Engineer: A tryptophan on the second helix of this 85-residue minibinder rests against a tyrosine, a valine and a leucine of its target, a bacterial DUF4440 domain-containing protein.

The target sequence is: MDDSETPPATEARLLPVLEALAAREPLFHRPEYGATRADFERMTAPDFWEVGASGRRYGRARVLDVLEERFSRPVAEEWETSGFHCRELAAGTYLLTYTLVLGGRTTRRATVWQRDGEEWQALYHQGTVVQDAAGHTA

The starting binder is: SEEEREHKRAEYIQRKGFELAEEIREKLKKKGKKKGKGKKGKKEKILEELLKFLEDELWEYDNGKGKLEPIEYYIREAEKYLKEL

The two are predicted to dock like this:
């Protein structure tokens, strides 16, 4: 048991949106939705920014620069996502939250997505490190 | 607890990595101004490449996808060349 609370259920009318957005997460890790700088530009708003698990802030230009360099090193790591929840904040704008496990780390992620016709743009992304003090020791 | 010690160690490694990346960037910027473009030494080219790898691993780890070992490795490699610069 990590934390004891579960997220609320996603409203039934939002399940198609949840499915579409979950397929795009973890953000920037889905080559079927983007693998080039131009792809990542299309999937982010002009003023996109994110906060990493360490609390550092990354603006769009910085993120795009790093992603462009990343594709010179094709190393894959296994990851798992779970616990998706989707909430409509306004027409066409959604909050997606989920748990990510990678490299022995568990984080809770939040992405604000905005529909742009048939496409999606991320507005903001943030992760929080889950500390597993109580349930980890045998 | 052991989890608290591991978490603090990870925070230290990340902080050191980000600080080292900034230091490398500033040193390369200064050397570029003195010599002008196109006259980079072998050590400067190696440091530029190490900087790219270090920053990518730092971002990957901060994005929940990477591991600490590559960050630790690139810190050690970059420190070797910084001592010689």
């Amino acid at each position: 048991m990590d934390d004891s609370e579960t997220p609320p259920a996603t409203e039934a009318r939002l399940l198609p949106v949840l499915e579409a957005l979950a397929a795009r997460e973890p953000l920037f890790h889905r080559p079927e939705y983007g693998a080039t700088r131009a792809d990542f530009e299309r999937m982010t708003a002009p003023d996109f920014w994110e906060v990493g698990a360490s609390g550092r802030r990354y603006g769009r230009a910085r993120v795009l620069d790093v992603l462009e360099e990343r594709f010179s090193r094709p190393v894959a790591e296994e990851w798992e996502t779970s616990g998706f929840h989707c909430r409509e904040l306004a027409a066409g704008t959604y909050l997606l939250t989920y748990t990510l496990v990678l490299g022995g780390r568990t984080t809770r992620r939040a992405t604000v997505w905005q529909r742009d016709g048939e496409e999606w743009q991320a507005l903001y992304h943030q992760g929080t490190v889950v500390q597993d003090a109580a349930g980890h020791t045998a | 607890s052991e989890e608290e010690r591991e978490h603090k160690r990870a925070e230290y490694i990340q902080r050191k990595g980000f600080e080292l990346a900034e230091e490398i960037r500033e040193k390369l910027k200064k050397k570029g101004k003195k010599k002008g473009k196109g006259k980079k030494g072998k050590k400067e080219k190696i440091l530029e490449e190490l900087l790219k790898f270090l920053e990518d691993e730092l971002w990957e780890y901060d994005n929940g996808k990477g591991k600490l070992e590559p960050i630790e490795y690139y810190i050690r490699e970059a420190e070797k060349y910084l001592k010689e610069l």

What surrounds that tryptophan?

Analyst: It is binder W59, and it also hydrogen-bonds to target E50. Nearby binder acids face target R70 and R73, while binder D62 sits against target G52, A53, S54 and Y58. All structures and changes in binding here are computed, not measured.

Engineer: The first trial makes the binder substitution D56Y. What happens?

Analyst: D56, on helix 2, lies against target R70 and forms a salt bridge with R73. The substitution is expected to enhance affinity. Tyrosine spreads across target E69, R70 and R73 and hydrogen-bonds to R70, which may more than repay the lost salt bridge. This variant becomes the template, the running best on which the next trial is built.

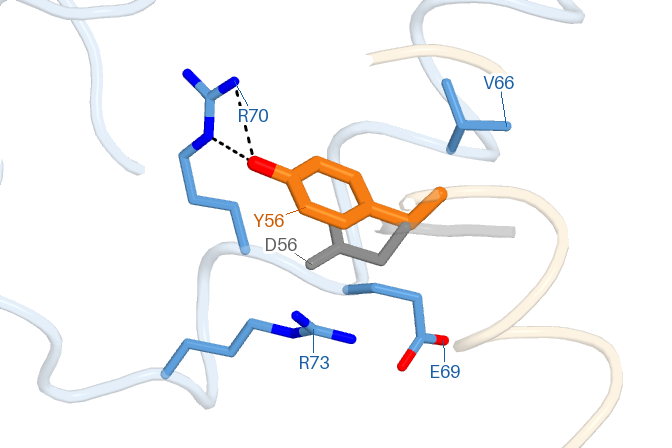
D56Y beside target E69, R70 and R73, with the old side chain gray, the new one orange and target residues blue. Here and below, any dashes link polar atoms that lie close in one sampled model; the text counts only contacts that most of the models share.

Engineer: What about E57M with G64I?

Analyst: E57 pairs with target R73, and G64, in the loop after helix 2, grazes target L102, R105, T107, R109 and V129. The variant ranks far worse, so the template stays. Its placement is too uncertain to assign contacts. Losing the charge or crowding a tight turn could be responsible, but the effects cannot be separated.

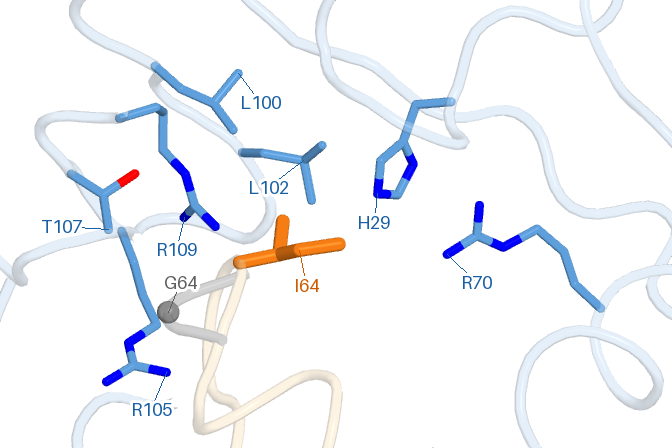
G64I near target L102, R105, T107 and R109, with the variant laid onto the template's pose.

Engineer: How does F53K fare?

Analyst: In the template, F53 on helix 2 leans on target E69. Lysine comes out ahead in the prediction and is kept. It forms a salt bridge with E69, which may help in this setting, though one comparison cannot establish that the charge is the cause.

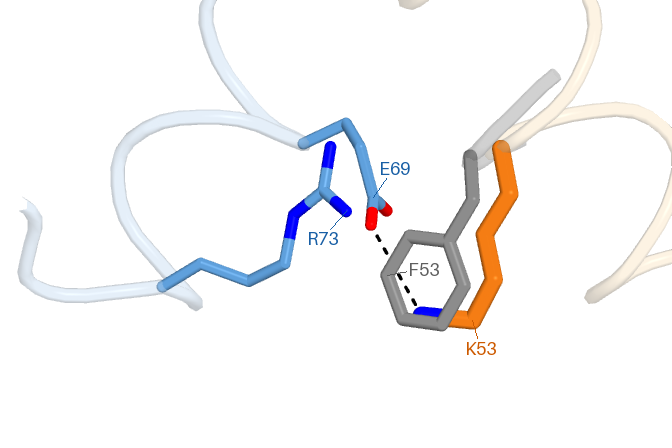
F53K beside target E69 and R73.

Engineer: And Y56D together with K65L?

Analyst: Y56 covers target V66, E69, R70 and R73. Loop residue K65 hydrogen-bonds to target H29, touches L102 and lies near the similarly charged R109. Predicted affinity increases, and both substitutions carry forward. D56 retains only R70, while L65 settles among target P26, H29, W79 and L100. Binder W59 gains target F28 and H29, although binder K53 and E57 lose their salt bridges. Since the change at 56 undoes an earlier gain, leucine in a largely nonpolar pocket is the likelier benefit, but it is not tested alone.

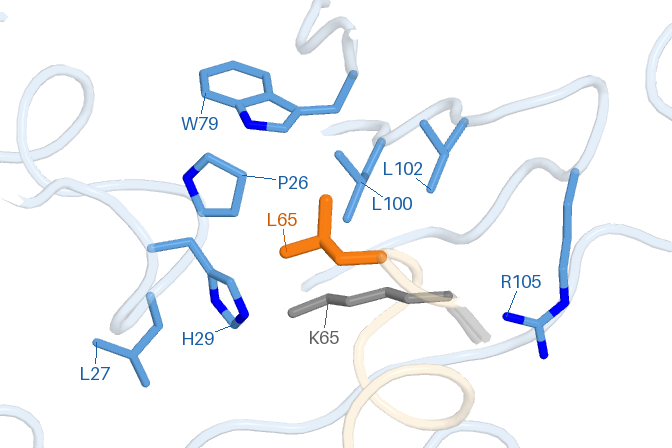
K65L among target P26, H29, W79, L100 and L102.

Engineer: What do D56S and N63E do?

Analyst: D56 touches target R70, and N63, at the end of helix 2, hydrogen-bonds through its backbone to target R109. The pair ranks better and becomes the template. S56 hydrogen-bonds to R70 through both side chain and backbone. E63 keeps the R109 bond and adds contact with target H29, despite approaching the acidic E50, and binder K53 regains its salt bridge. Hydrogen bonding to R70 may help, as with tyrosine earlier, but neither substitution can take sole credit.

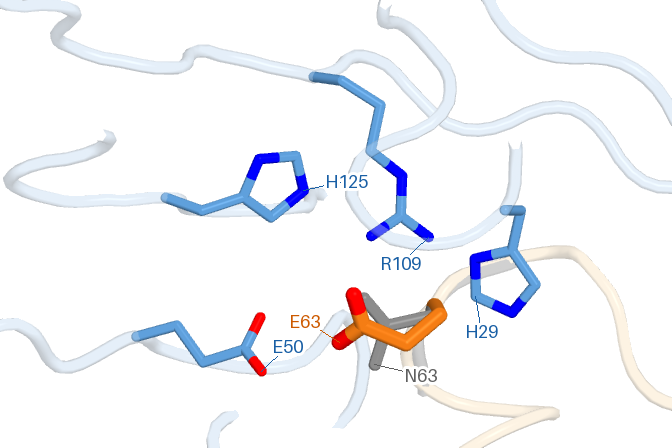
N63E near target H29, E50, R109 and H125.

Engineer: Does K52R change anything?

Analyst: K52, on helix 2, only brushes target E69. Predicted affinity is about the same, and the template keeps lysine. Arginine makes a salt bridge with E69, but surface charges are already well solvated, so pairing them may yield little.

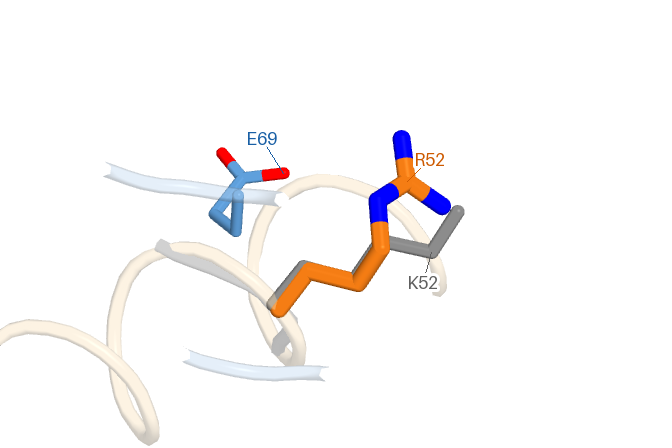
K52R beside target E69.

Engineer: How about E57W with L58F?

Analyst: E57 now forms salt bridges with target R70 and R73, while its neighbor L58 hardly reaches target Y58. This variant underperforms in silico by a wide margin and is dropped. The binder shifts, leaving W57 without a lasting partner, while F58 meets target R56 and bonds through its backbone to Y58. Removing an acid from between arginines is a plausible cost, though the added bulk at either position could also displace the helix.

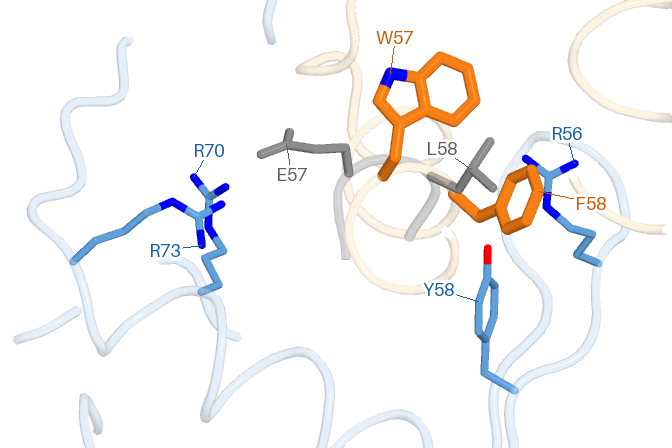
L58F and E57W with target R56, Y58, R70 and R73.

Engineer: What follows from D62I and E63F?

Analyst: The D62 side chain hydrogen-bonds to the backbone of target A53 and S54 and to the hydroxyls of S54 and Y58. E63 contacts target H29 and R109. The pair is expected to reduce affinity greatly and is not kept. I62 preserves a backbone-to-backbone bond with A53, but its side chain cannot accept hydrogen bonds. F63 lies against target P26, H29, R109 and H125. The lost aspartate network probably matters, although phenylalanine may contribute.

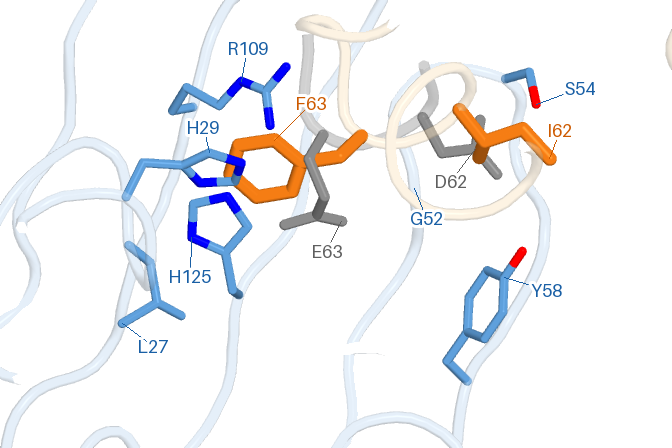
D62I and E63F with target H29, G52, S54, Y58, R109 and H125.

Engineer: And K53L?

Analyst: K53 has its salt bridge with target E69. The variant ranks about level, so lysine stays. Leucine makes only glancing contact with E69, suggesting that the bridge adds little in this template.

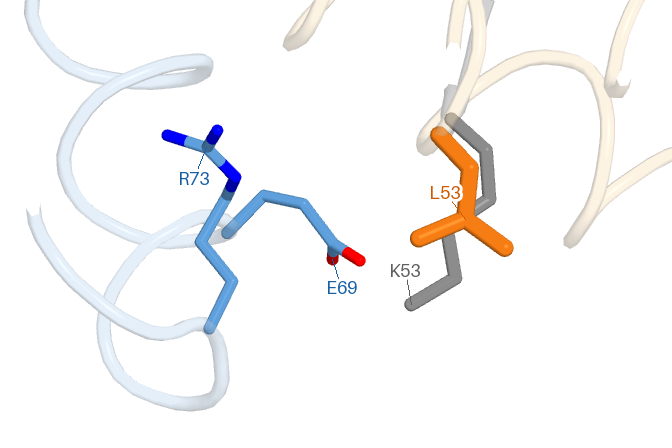
K53L beside target E69 and R73.

Engineer: What happens with H7R and S56I?

Analyst: H7, on helix 1, touches target Q131 and hydrogen-bonds to its backbone, while S56 bonds to target R70. The variant comes out behind in the prediction and is set aside. In a shifted pose, R7 scarcely reaches Q131, and I56 rests on target E69 instead of R70. Binder E57 also loses its bridge to R70. Lost hydrogen bonding at either substituted position could explain the result.

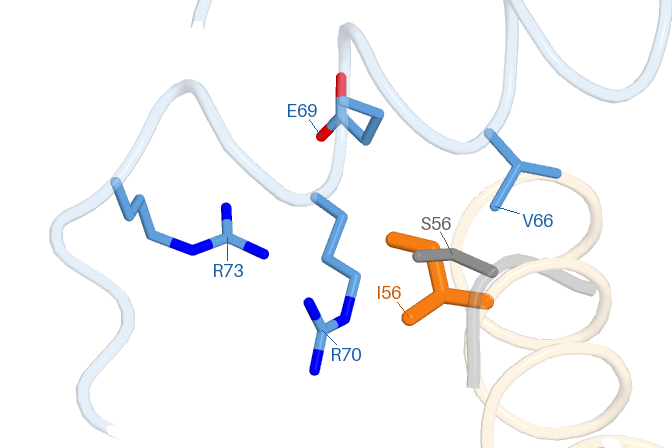
S56I near target V66, E69, R70 and R73.

Engineer: How does Q14Y compare?

Analyst: Q14, on helix 1, lightly touches target S54 and R105. Predicted affinity decreases, so glutamine remains. Tyrosine contacts and hydrogen-bonds to S54, but binder F18 loses its own contact there. The new ring may be displacing a more useful neighbor.

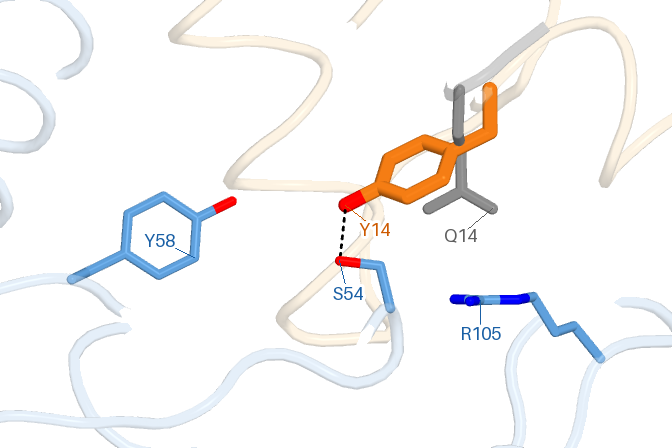
Q14Y near target S54, Y58 and R105.

Engineer: What about E60Q?

Analyst: E60, on helix 2, hydrogen-bonds to target H29 and forms a salt bridge with R70. The prediction is essentially unchanged, as is the template. Glutamine still touches both residues and keeps the H29 bond, so shape and hydrogen bonding may count for more than charge here.

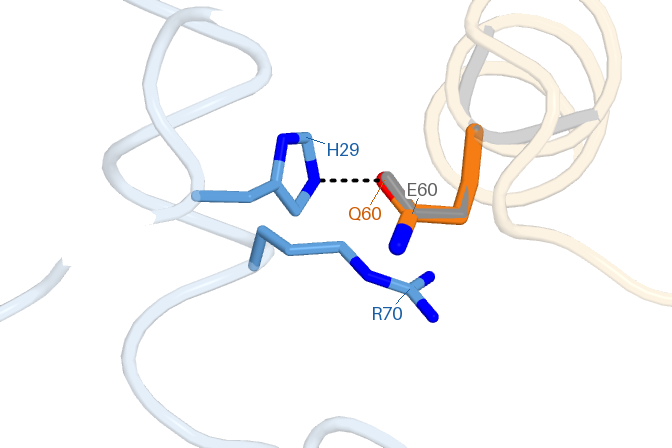
E60Q beside target H29 and R70.

Engineer: And F18Y?

Analyst: F18, on helix 1, lies against target S54 and R56. Tyrosine ranks far worse and is rejected. It keeps R56 and hydrogen-bonds to target Y58, while binder S56 loses its bonds to target R70 and binder H7 leaves target Q131. Accommodating the hydroxyl may disturb the wider interface, perhaps because Y58 is already a partner of binder D62.

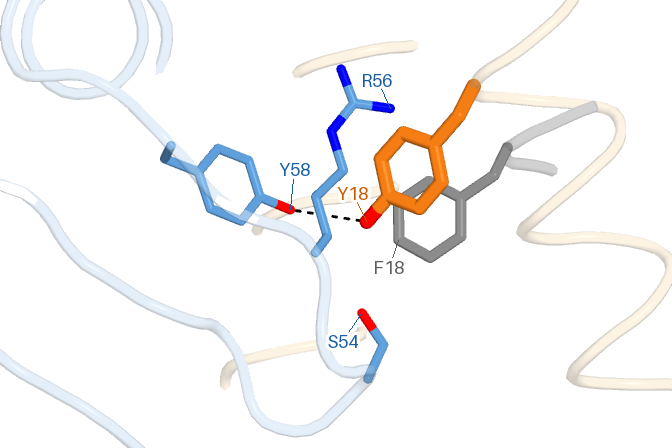
F18Y near target S54, R56 and Y58.

Engineer: What does E57Q do in combination with D62I?

Analyst: E57 pairs with target R70 and R73, and D62 bonds to target A53, S54 and Y58. Predicted affinity decreases sharply, and the template stands. The binder adopts a different pose, with Q57 lacking any consistent contact and I62 meeting target R105 and, through its backbone, R109. Both acids may help position the binder, though neither is replaced alone.

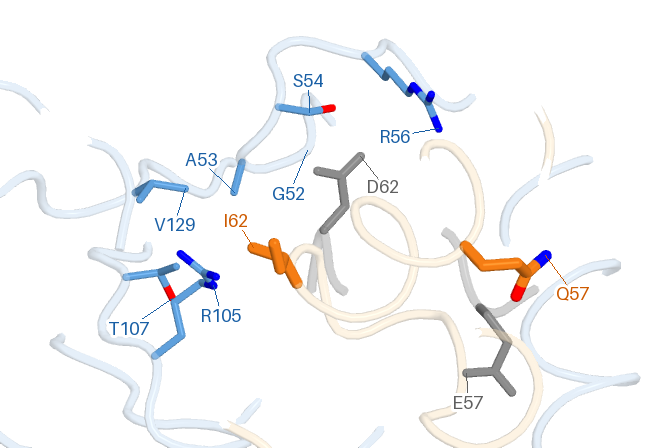
D62I and E57Q, with target G52, A53, S54, R56 and R105.

Engineer: How does K53F fare on this template?

Analyst: K53 pairs with target E69. Restoring phenylalanine comes out about even in the prediction, and lysine is retained. The ring rests on E69, which binder K52 and S56 now also contact. Together with the leucine result, this suggests that lysine's earlier advantage depends on its neighbors, which at that stage include Y56.

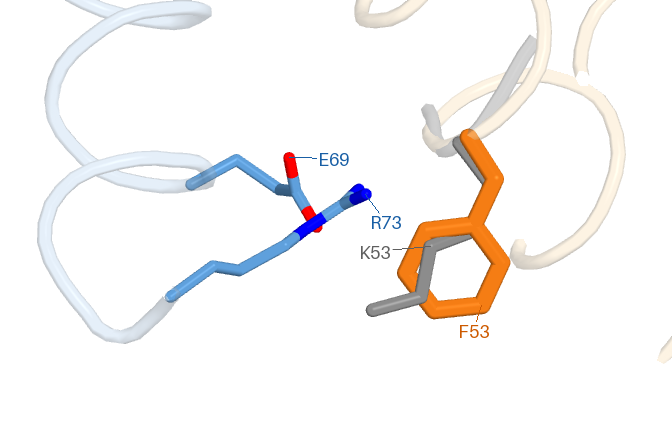
K53F beside target E69 and R73.

Engineer: What about E63P?

Analyst: E63 touches target H29 and bonds through its backbone to R109. Proline underperforms heavily in silico and is discarded. It holds no stable contact, the binder shifts, and S56 loses its bonds to target R70. Proline restricts the backbone and lacks an amide hydrogen, so it probably distorts the helix end beside binder D62.

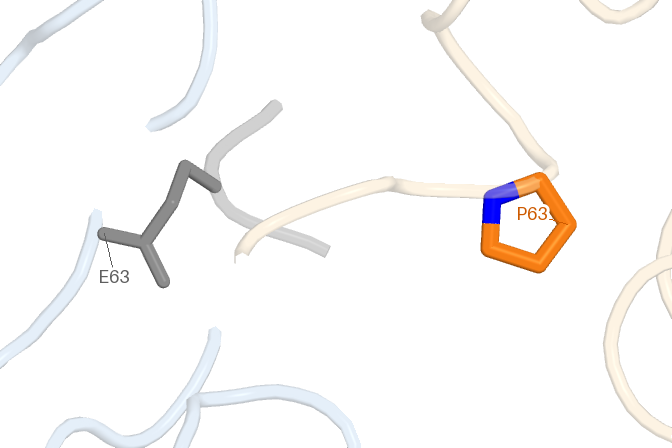
E63P with the old binder laid onto the new pose and no target residue close enough to be drawn.

Engineer: And E3L with Y61T?

Analyst: E3, early in helix 1, hydrogen-bonds to the backbone of target A133. Y61, on helix 2, lies along target R105 and bonds to it through side chain and backbone. The pair comes out far behind in the prediction and is not adopted. The pose shifts, L3 meets target H136, and T61 keeps only the backbone bond. Losing an aromatic ring against arginine may be costly, but the change at 3 could matter too.

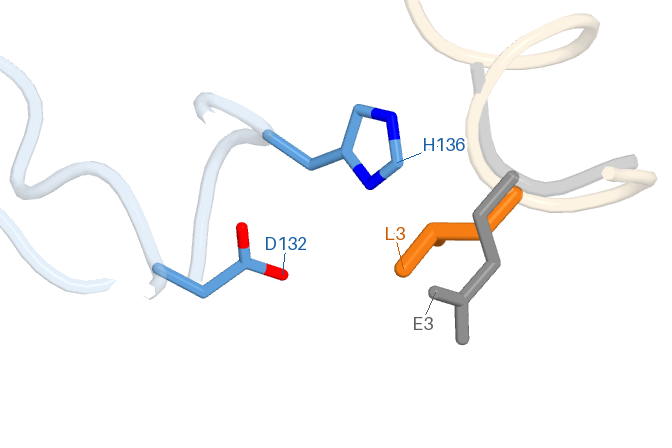
E3L near target D132 and H136, with the old binder laid onto the new pose.

Engineer: Which design ranks best overall?

Analyst: The template from the fifth trial, carrying F53K, D56S, N63E and K65L. It ranks far better than the start, and its interface is predicted with confidence.

Its sequence is: SEEEREHKRAEYIQRKGFELAEEIREKLKKKGKKKGKGKKGKKEKILEELLKKLESELWEYDEGLGKLEPIEYYIREAEKYLKEL

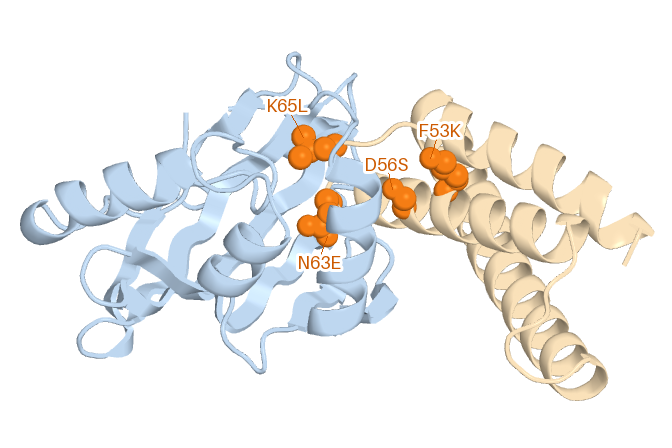
The whole final complex, with the target pale blue, the binder pale orange and side chains that differ from the start as orange spheres.

Engineer: So what does this target want from a binder?

Analyst: The predictions favor an interface centered on the end of helix 2 and the following loop. Binder W59, though never varied, covers target F28, Y58, V66 and L67, and a nonpolar leucine at 65 suits the pocket by target P26, W79 and L100. Around them, the favored design has aspartate at 62 for target A53, S54 and Y58, an acid at 57 for target R70 and R73, and a hydroxyl at 56 for R70. It keeps tyrosine at 61 against target R105 and a backbone at 63 that reaches target R109. Most of these preferences are inferred from paired substitutions.

Single substitutions argue for keeping phenylalanine at 18 and avoiding tyrosine at 14 or 18 and proline at 63. Bulk at 64 is suspect, with less direct evidence. Positions 52, 53 and 60 tolerate the alternatives tried on this template. An added hydrogen bond or salt bridge does not by itself raise predicted affinity, especially when existing contacts give way.